# A nanobody against BolA

The target is the cell division protein BolA from Cellvibrionales, and the binder is a 126-residue nanobody. All structures and binding effects described here come from computation, and none was measured in a laboratory.

Target sequence: MSIDEIRALLELRFPATYIDVKYIGNQYLITVVDDKFVGKKPVQRQQLVYSALKQAIMCGTIHAVQIKTFSKNEWQQYTSNMG

Starting nanobody: QVQLVESGGGLVQPGGSLRLSCAASGSISSFSIMGWYRQAPGKQRELVAHIDSSGTTIYADSVKGRFTISRDNAKNTVYLQMNSLKPEDTAVYYCNEGRFKYSPRDGNTFVITVSWGQGTQVTVSS

Modelled complex:
């Protein structure tokens, strides 16, 4: 499964938001910015992302993935701190 | 690395019940999502149910009201109680673990590692 296909799976669940998908060092690196994460504890965010990637998991493409999750406000703070 | 072993499959008549178990050889992470999937001959593997570490569950529409997923973290085991079984439920049932680990350098970052069991056959036939 390609990077573009993984991005498409994420866009079905998170359609109005920033999504970045990279493959570096034998690991997928994914950033999802979506206000569905507002008020969600880390476990709830994990479940949302895991559900969105279930087809990639079922086909065996994903063995390990690094994920960053943000609300829009969290993303603005995160990018401001980066400088 | 966790090894997952499914058990409890078998042959059952329509309307019957089975309880599947998935035993982990190592500790199940307190930051994990455990799941059951199934694959019928000639079909794609499909989600049956997920359960996270807090006990929150998700079910496929086709099994809602009939199947119940549960976990016992002390026993490192996940269960699937299957009631009102139909011939359409015939498949190999697979357990998996999506294990989450937070990066010590970044509080918003986590890694997901996925492990699969070998599967257990469930056959629903008169």
């Amino acid at each position: 499964m390609s990077i573009d296909e993984i991005r498409a799976l994420l866009e079905l669940r998170f359609p109005a938001t920033y999504i970045d998908v990279k493959y570096i060092g034998n690991q997928y690196l994914i950033t999802v910015v979506d206000d569905k994460f507002v008020g969600k504890k880390p476990v709830q965010r994990q479940q949302l992302v895991y559900s969105a990637l279930k087809q990639a998991i079922m086909c065996g493409t994903i063995h390990a993935v690094q994920i960053k999750t943000f609300s829009k406000n969290e993303w603005q703070q995160y990018t401001s701190n980066m400088g | 690395q966790v090894q997952l072993v499914e058990s409890g499959g078998g042959l059952v008549q329509p309307g019957g019940s089975l309880r599947l178990s998935c035993a982990a050889s190592g500790s199940i992470s307190s930051f994990s999502i455990m799941g059951w999937y199934r694959q019928a001959p000639g079909k794609q593997r499909e989600l049956v149910a997920h359960i996270d570490s807090s006990g929150t569950t998700i079910y496929a529409d086709s099994v809602k009201g009939r199947f119940t997923i549960s976990r016992d973290n002390a026993k490192n085991t996940v269960y699937l109680q299957m009631n009102s079984l139909k011939p359409e439920d015939t498949a190999v049932y697979y357990c998996n673990e999506g294990r989450f680990k937070y990066s010590p350098r970044d509080g918003n970052t986590f890694v997901i590692t996925v492990s699969w069991g070998q599967g257990t056959q469930v056959t629903v036939s008169s």

Residues are numbered sequentially along each chain, without an antibody numbering scheme. Every mutation is in the binder.

The starting design lays its CDR3 loop along a strand of the target. The backbones of binder Asn108, Phe110, Ile112 and Val114 hydrogen-bond to target Thr69, Ile67, Val65 and His63, respectively. Binder Phe100, Tyr102, Phe110, Ile112 and Val114 also meet the neighboring helices, around target Pro42, Gln46, Tyr50 and Ile57. Outside CDR3, binder Ile33 touches target Tyr50, and framework Tyr37 touches target Met58. This design is the first running best.

## CDR3 and the target's helices

Problem: What happens on mutating tyrosine 102 to leucine in CDR3?

Solution: The calculation has no real preference, so the starting design stays. Leucine keeps the contact with target Pro42 but cannot make tyrosine's hydrogen bond to target Gln46. That bond apparently adds little here.

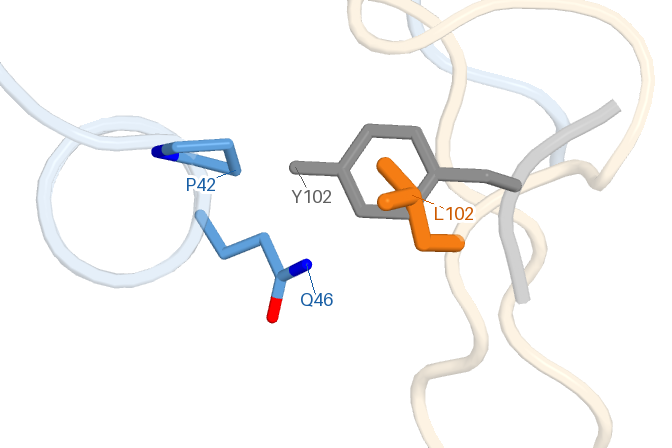
Tyrosine 102 to leucine near target Pro42 and Gln46, with the old side chain gray, the new one orange and the target's residues blue. Here and below, any dashes link polar atoms that lie close in one sampled model; only those that persist from model to model count as bonds in the text.

Problem: How does the design respond to changing glycine 98 to isoleucine, at the base of CDR3?

Solution: This variant is strongly favored by the calculation and becomes the running best. Glycine only grazes target Tyr50, whereas isoleucine nestles against both Tyr50 and Ile57, probably filling a hydrophobic gap. Elsewhere, binder Tyr102, Asn108 and Phe110 gain contacts with target Val43, Glu74 and Val49, respectively.

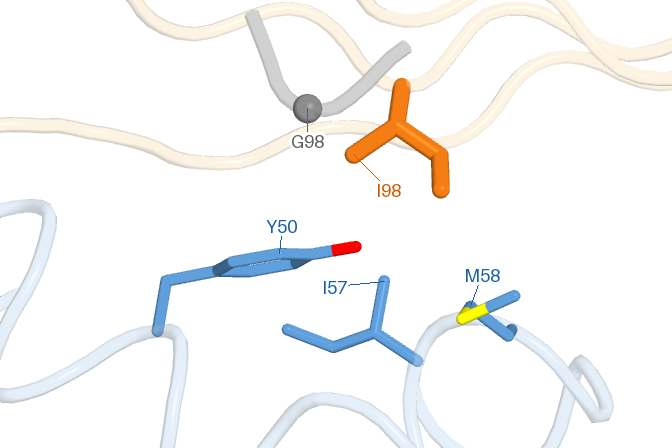
Glycine 98 to isoleucine, with target Tyr50, Ile57 and Met58.

Problem: What does mutating phenylalanine 110 to tyrosine do in the paired strand?

Solution: The calculation disfavors it. The new side chain hydrogen-bonds to the backbone of target Pro42, but its packing shifts from target Val49 and Ile67 toward Pro42, Arg45 and Thr69. Binder Tyr102 also loses hold of target Val43 and Gln46. The added bond seems poor compensation for the nonpolar fit.

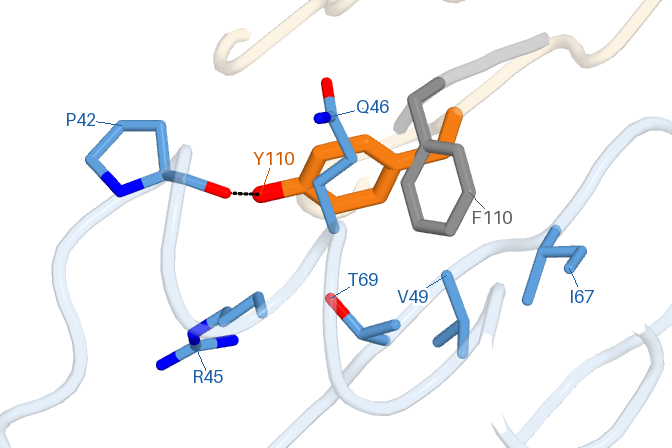
Phenylalanine 110 to tyrosine, with target Pro42, Arg45, Gln46, Val49, Ile67 and Thr69.

Problem: Further along the strand, what follows from isoleucine 112 to arginine?

Solution: The variant is heavily disfavored, and no reliable binding pose emerges. Isoleucine sits among target Tyr50, Ile57, Val65 and Ile67. A long, charged side chain would probably be costly to bury in such hydrophobic surroundings.

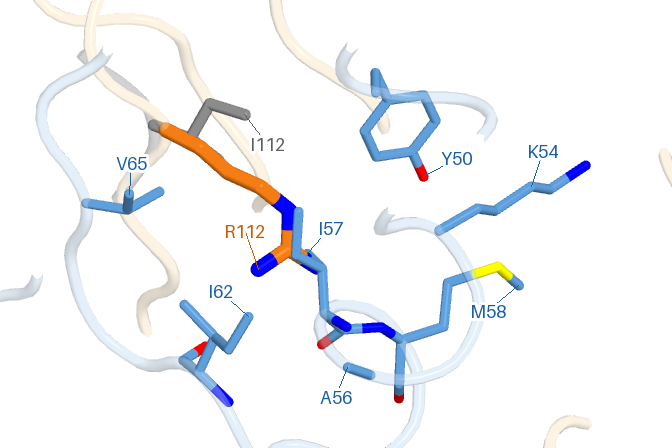
Isoleucine 112 to arginine, laid onto the earlier design's pose, near target Tyr50, Ile57 and Val65.

Problem: What about isoleucine 98 to lysine?

Solution: The calculation strongly disfavors it and cannot place the binder with confidence. Lysine brings a charge to where isoleucine meets target Tyr50 and Ile57. Taken with the glycine comparison, this suggests that the spot needs specifically nonpolar bulk.

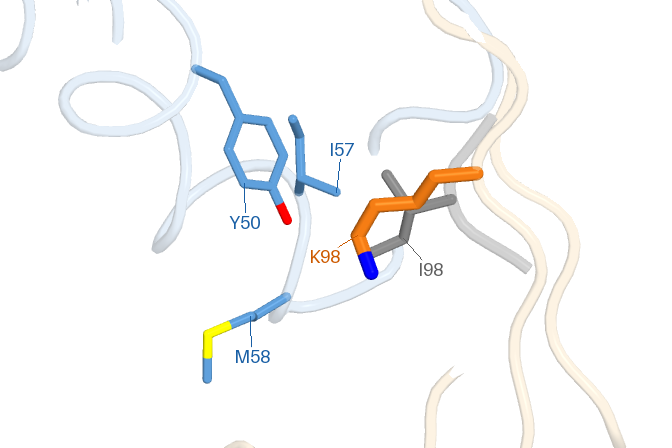
Isoleucine 98 to lysine, with target Tyr50, Ile57 and Met58.

## Along and beside the paired strand

Problem: What is the effect of lysine 101 to tyrosine in CDR3?

Solution: It is favored by the calculation and is carried into the running best. Neither residue touches the target consistently, although binder Trp116, in the framework, now rests on target Met58. The effect may be indirect, through the loop's shape; the contacts do not settle it.

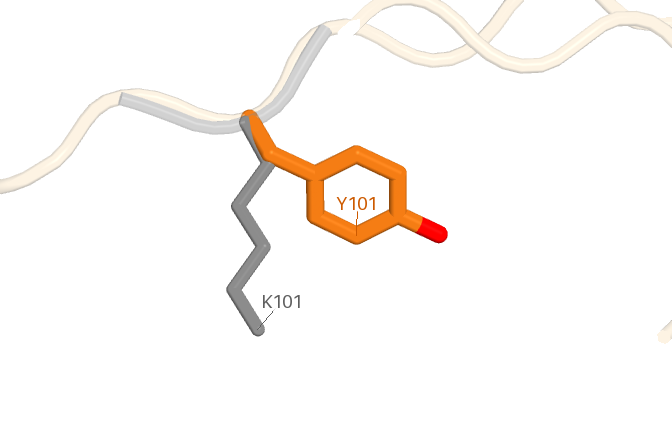
Lysine 101 to tyrosine, with no target residue close enough to draw.

Problem: What comes of changing valine 111 to threonine?

Solution: This mutation is disfavored. Valine leans on target Gln66, while threonine only brushes Gln66 and Val65. The two are similar in shape, so trading a methyl for a hydroxyl plausibly costs a little packing.

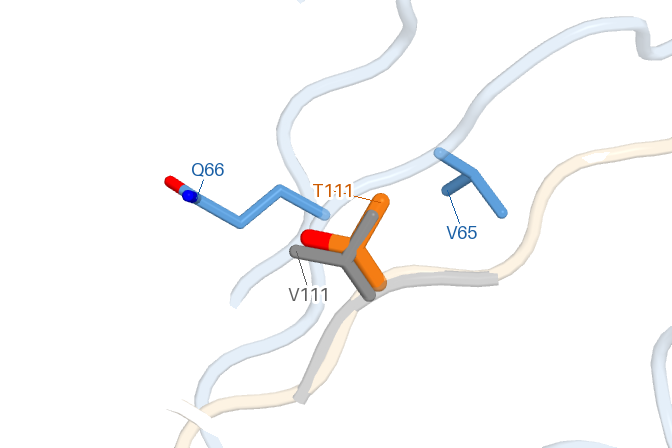
Valine 111 to threonine, with target Val65 and Gln66.

Problem: How do tyrosine 102 to leucine, threonine 113 to glutamate and valine 114 to threonine fare together?

Solution: The calculation comes down heavily against the set. Leu102 keeps only target Pro42, and position 113 remains at the fringe of target His63 and Ala64. Thr114 still meets target Ile57 and adds a hydrogen bond to the His63 backbone, while binder Asn108 loses contacts around target Phe70 and Glu74. A polar group beside Ile57 is one possible cause, but this variant does not isolate it.

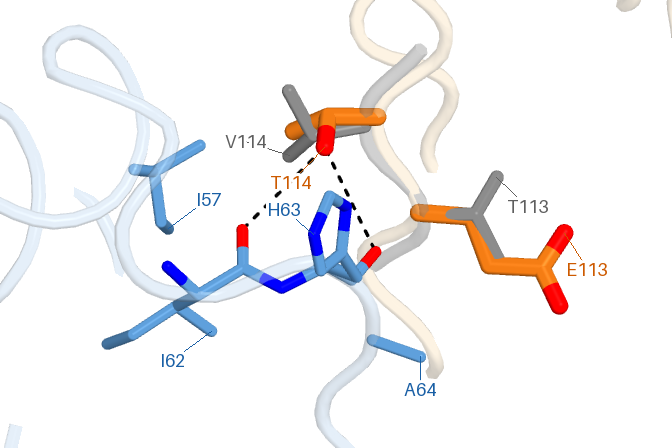
Valine 114 to threonine and threonine 113 to glutamate, with target Ile57, Ile62, His63 and Ala64.

Problem: What happens with phenylalanine 110 to leucine?

Solution: It is strongly disfavored. Leucine retains the backbone pairing and touches target Gln46 and Ile67, but no longer reaches Val49. Binder Tyr102 again comes away from target Val43 and Gln46. Being hydrophobic seems insufficient here without the ring's size and shape.

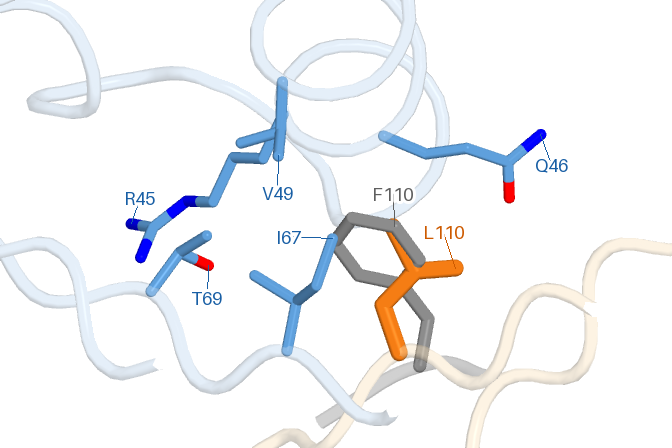
Phenylalanine 110 to leucine, with target Arg45, Gln46, Val49, Ile67 and Thr69.

Problem: What results from combining methionine 34 to arginine in CDR1 with glycine 107 to proline and valine 111 to threonine in CDR3?

Solution: The calculation favors the combination, and all three mutations enter the running best. Pro107 settles against target Pro42, which glycine hardly reached, and may stiffen the loop. Position 34 has no lasting target contact before or after, Thr111 again loosens the contact with target Gln66, and binder Asn108 lets go of target Phe70 and Glu74. Since Thr111 alone was disfavored, the gain probably involves Arg34, Pro107 or both.

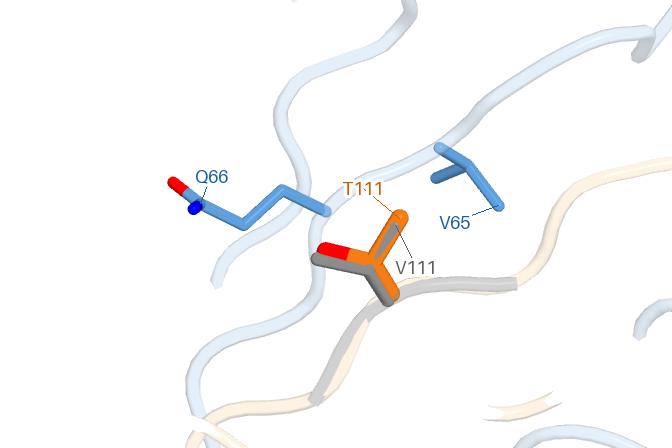
Valine 111 to threonine, with target Val65 and Gln66.

## Across the three CDR loops

Problem: What does phenylalanine 100 to tyrosine do in CDR3?

Solution: The variant is strongly disfavored by the calculation. Phenylalanine spans target Gln46 and Tyr50, but tyrosine keeps only Gln46, and binder Tyr102 loses target Val43 and Gln46. The extra hydroxyl may push the ring out of a snug seat. Binder Asn108 regains target Phe70 and Glu74, evidently without making up the loss.

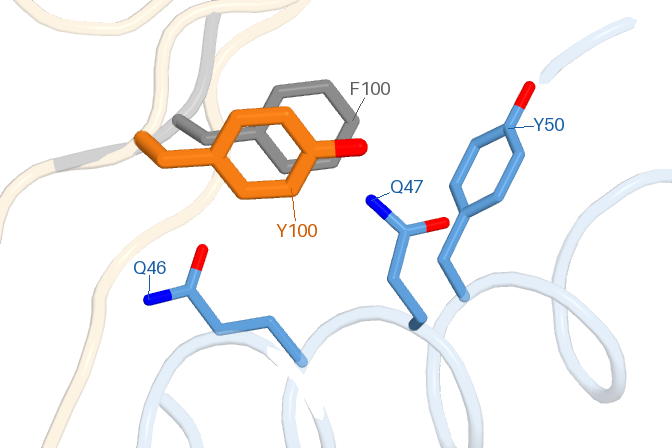
Phenylalanine 100 to tyrosine, with target Gln46, Gln47 and Tyr50.

Problem: What about serine 29 to alanine in CDR1, together with arginine 105 to tyrosine and threonine 113 to glutamate in CDR3?

Solution: The set is neither favored nor disfavored, and is not adopted. Positions 29 and 105 make no steady contact with the target, and Glu113 only skims target His63. The same Asn108 contacts return, again without a net benefit.

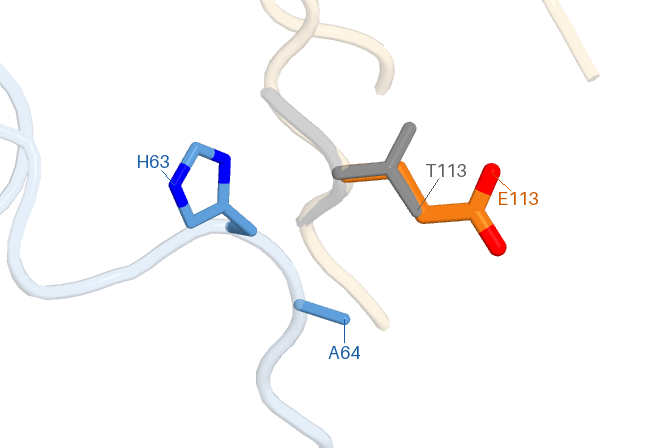
Threonine 113 to glutamate, with target His63 and Ala64.

Problem: How does threonine 113 to glutamate behave alone?

Solution: The calculation is indifferent, leaving the running best unchanged. Both side chains only graze target His63 and Ala64, so a charge probably stays exposed to water. With leucine at 102 also tolerated alone, suspicion in the earlier triple variant falls on threonine at 114, though it remains unproven.

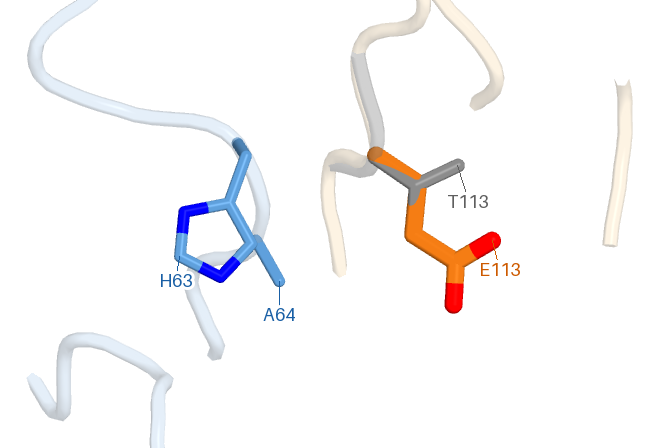
Threonine 113 to glutamate as a single mutation, with target His63 and Ala64.

Problem: In CDR2, what follows from serine 54 to aspartate?

Solution: It is disfavored. Neither side chain makes a lasting contact with the target, and the only change elsewhere is that binder Phe110 also touches target Thr69. The contacts do not explain this result.

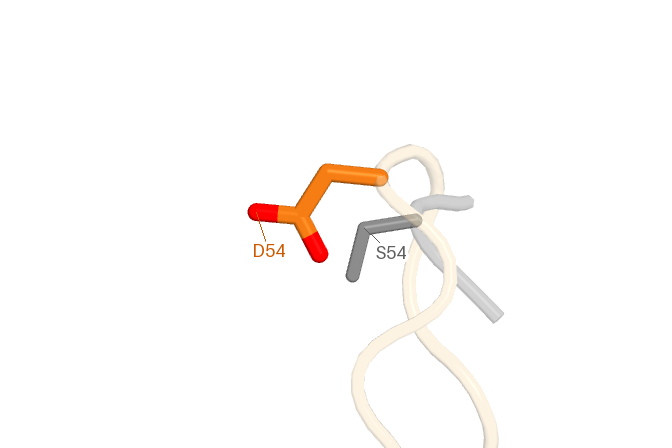
Serine 54 to aspartate, with no target residue close enough to draw.

Problem: What is the joint effect of isoleucine 28 to glycine in CDR1, with tyrosine 102 to leucine and serine 103 to aspartate in CDR3?

Solution: The calculation sees about an even trade, so none is kept. Positions 28 and 103 do not engage the target. Leu102 holds target Pro42 while giving up Val43 and Gln46. Binder Thr109 loses target Lys68, and Asn108 recovers target Phe70 and Glu74. Once more, the tyrosine at 102 looks replaceable.

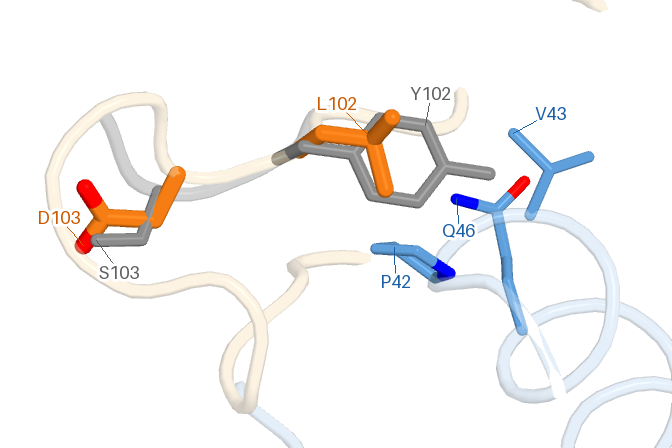
Tyrosine 102 to leucine and serine 103 to aspartate, with target Pro42, Val43 and Gln46.

## The paired strand from end to end

Problem: What happens at the start of the strand with asparagine 108 to tyrosine?

Solution: The calculation leans neither way, and asparagine stays. The backbone pairing with target Thr69 survives. Asparagine lies against target Arg45, whereas tyrosine reaches Phe70, Glu74 and Tyr78, apparently exchanging one useful contact surface for another.

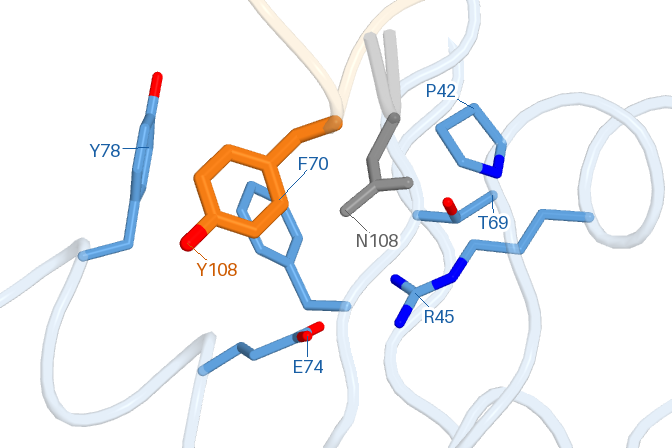
Asparagine 108 to tyrosine, with target Arg45, Thr69, Phe70, Glu74 and Tyr78.

Problem: And asparagine 108 to serine?

Solution: This variant is disfavored. Serine preserves the hydrogen bonds to target Thr69 but loses the Arg45 contact and finds no substitute. The position seems to need a side chain large enough to rest on some part of the target.

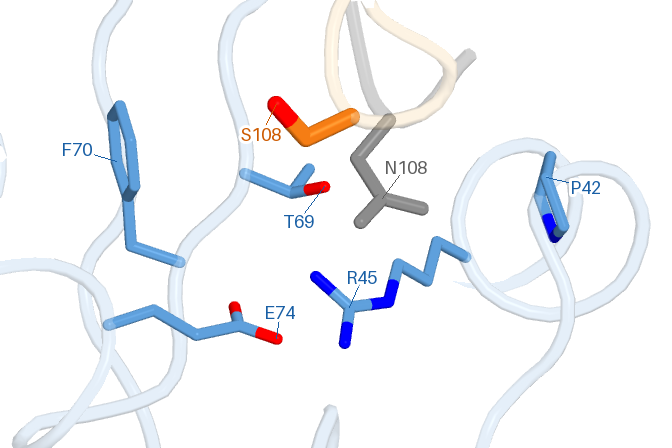
Asparagine 108 to serine, with target Arg45, Thr69, Phe70 and Glu74.

Problem: How do proline 107 to valine, isoleucine 112 to tyrosine and valine 114 to asparagine act together?

Solution: The calculation strongly disfavors them. Val107 still touches target Pro42. Tyr112 adds hydrogen bonds to target Gln46, but binder Ile98 and Phe100 both lose target Tyr50. Asn114 keeps its backbone pairing with target His63 while leaving Ile57. Crowding at 112 and polarity at 114 could each disturb the hydrophobic cluster, and their shares cannot be separated.

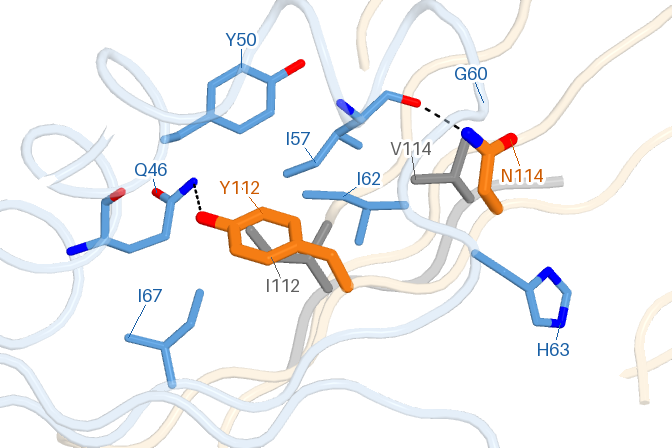
Isoleucine 112 to tyrosine and valine 114 to asparagine, with target Gln46, Tyr50, Ile57, His63 and Ile67.

Problem: What does phenylalanine 110 to glutamate do?

Solution: It is heavily disfavored. The backbone still pairs with target Ile67, but the side chain packs only against Gln46, losing Arg45, Val49 and Ile67. No salt bridge forms with Arg45. As with tyrosine and leucine here, binder Tyr102 also loses target Val43 and Gln46, suggesting that Phe110 helps seat the surrounding loop.

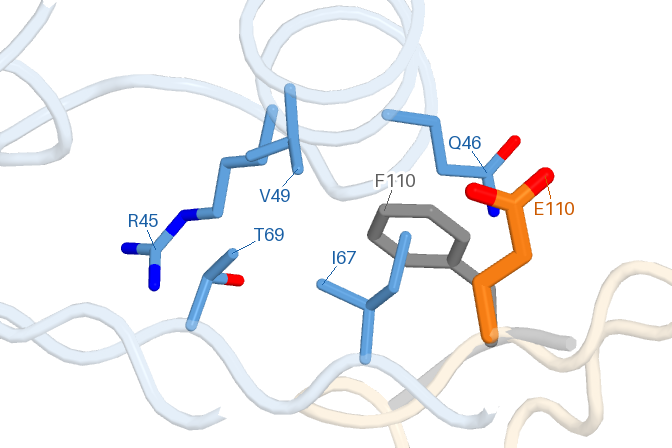
Phenylalanine 110 to glutamate, with target Arg45, Gln46, Val49, Ile67 and Thr69.

## The complete interface

The overall best design carries methionine 34 to arginine, glycine 98 to isoleucine, lysine 101 to tyrosine, glycine 107 to proline and valine 111 to threonine. The calculation strongly favors it over the start and models its interface with confidence.

Final nanobody: QVQLVESGGGLVQPGGSLRLSCAASGSISSFSIRGWYRQAPGKQRELVAHIDSSGTTIYADSVKGRFTISRDNAKNTVYLQMNSLKPEDTAVYYCNEIRFYYSPRDPNTFTITVSWGQGTQVTVSS

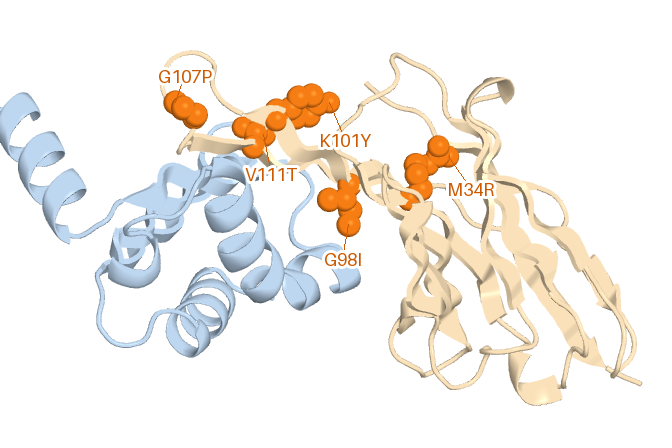
The whole final complex, with the target pale blue, the binder pale orange and the side chains that differ from the start as orange spheres.

The predictions favor a CDR3 that pairs its backbone with the target strand from His63 to Thr69 and presses closely fitting nonpolar side chains against the adjacent helices. Binder Ile98 and Ile112 suit the patch around target Tyr50 and Ile57, with Val114 alongside. Phenylalanine suits position 100, against target Gln46 and Tyr50, and position 110, against target Val49 and Ile67.

The edges are more forgiving. Binder position 102 takes tyrosine or leucine, 108 takes asparagine or tyrosine but fares worse with serine, and 113 tolerates glutamate. Tyr101 is favored without direct contact, while Arg34, Pro107 and Thr111 are supported only as a group.

The predictions argue against charge at 98, 110 or 112, a smaller side chain at 110, a hydroxyl on either phenylalanine and, less certainly, polarity at 114. In these variants, extra hydrogen bonds do not make up for disturbed hydrophobic packing.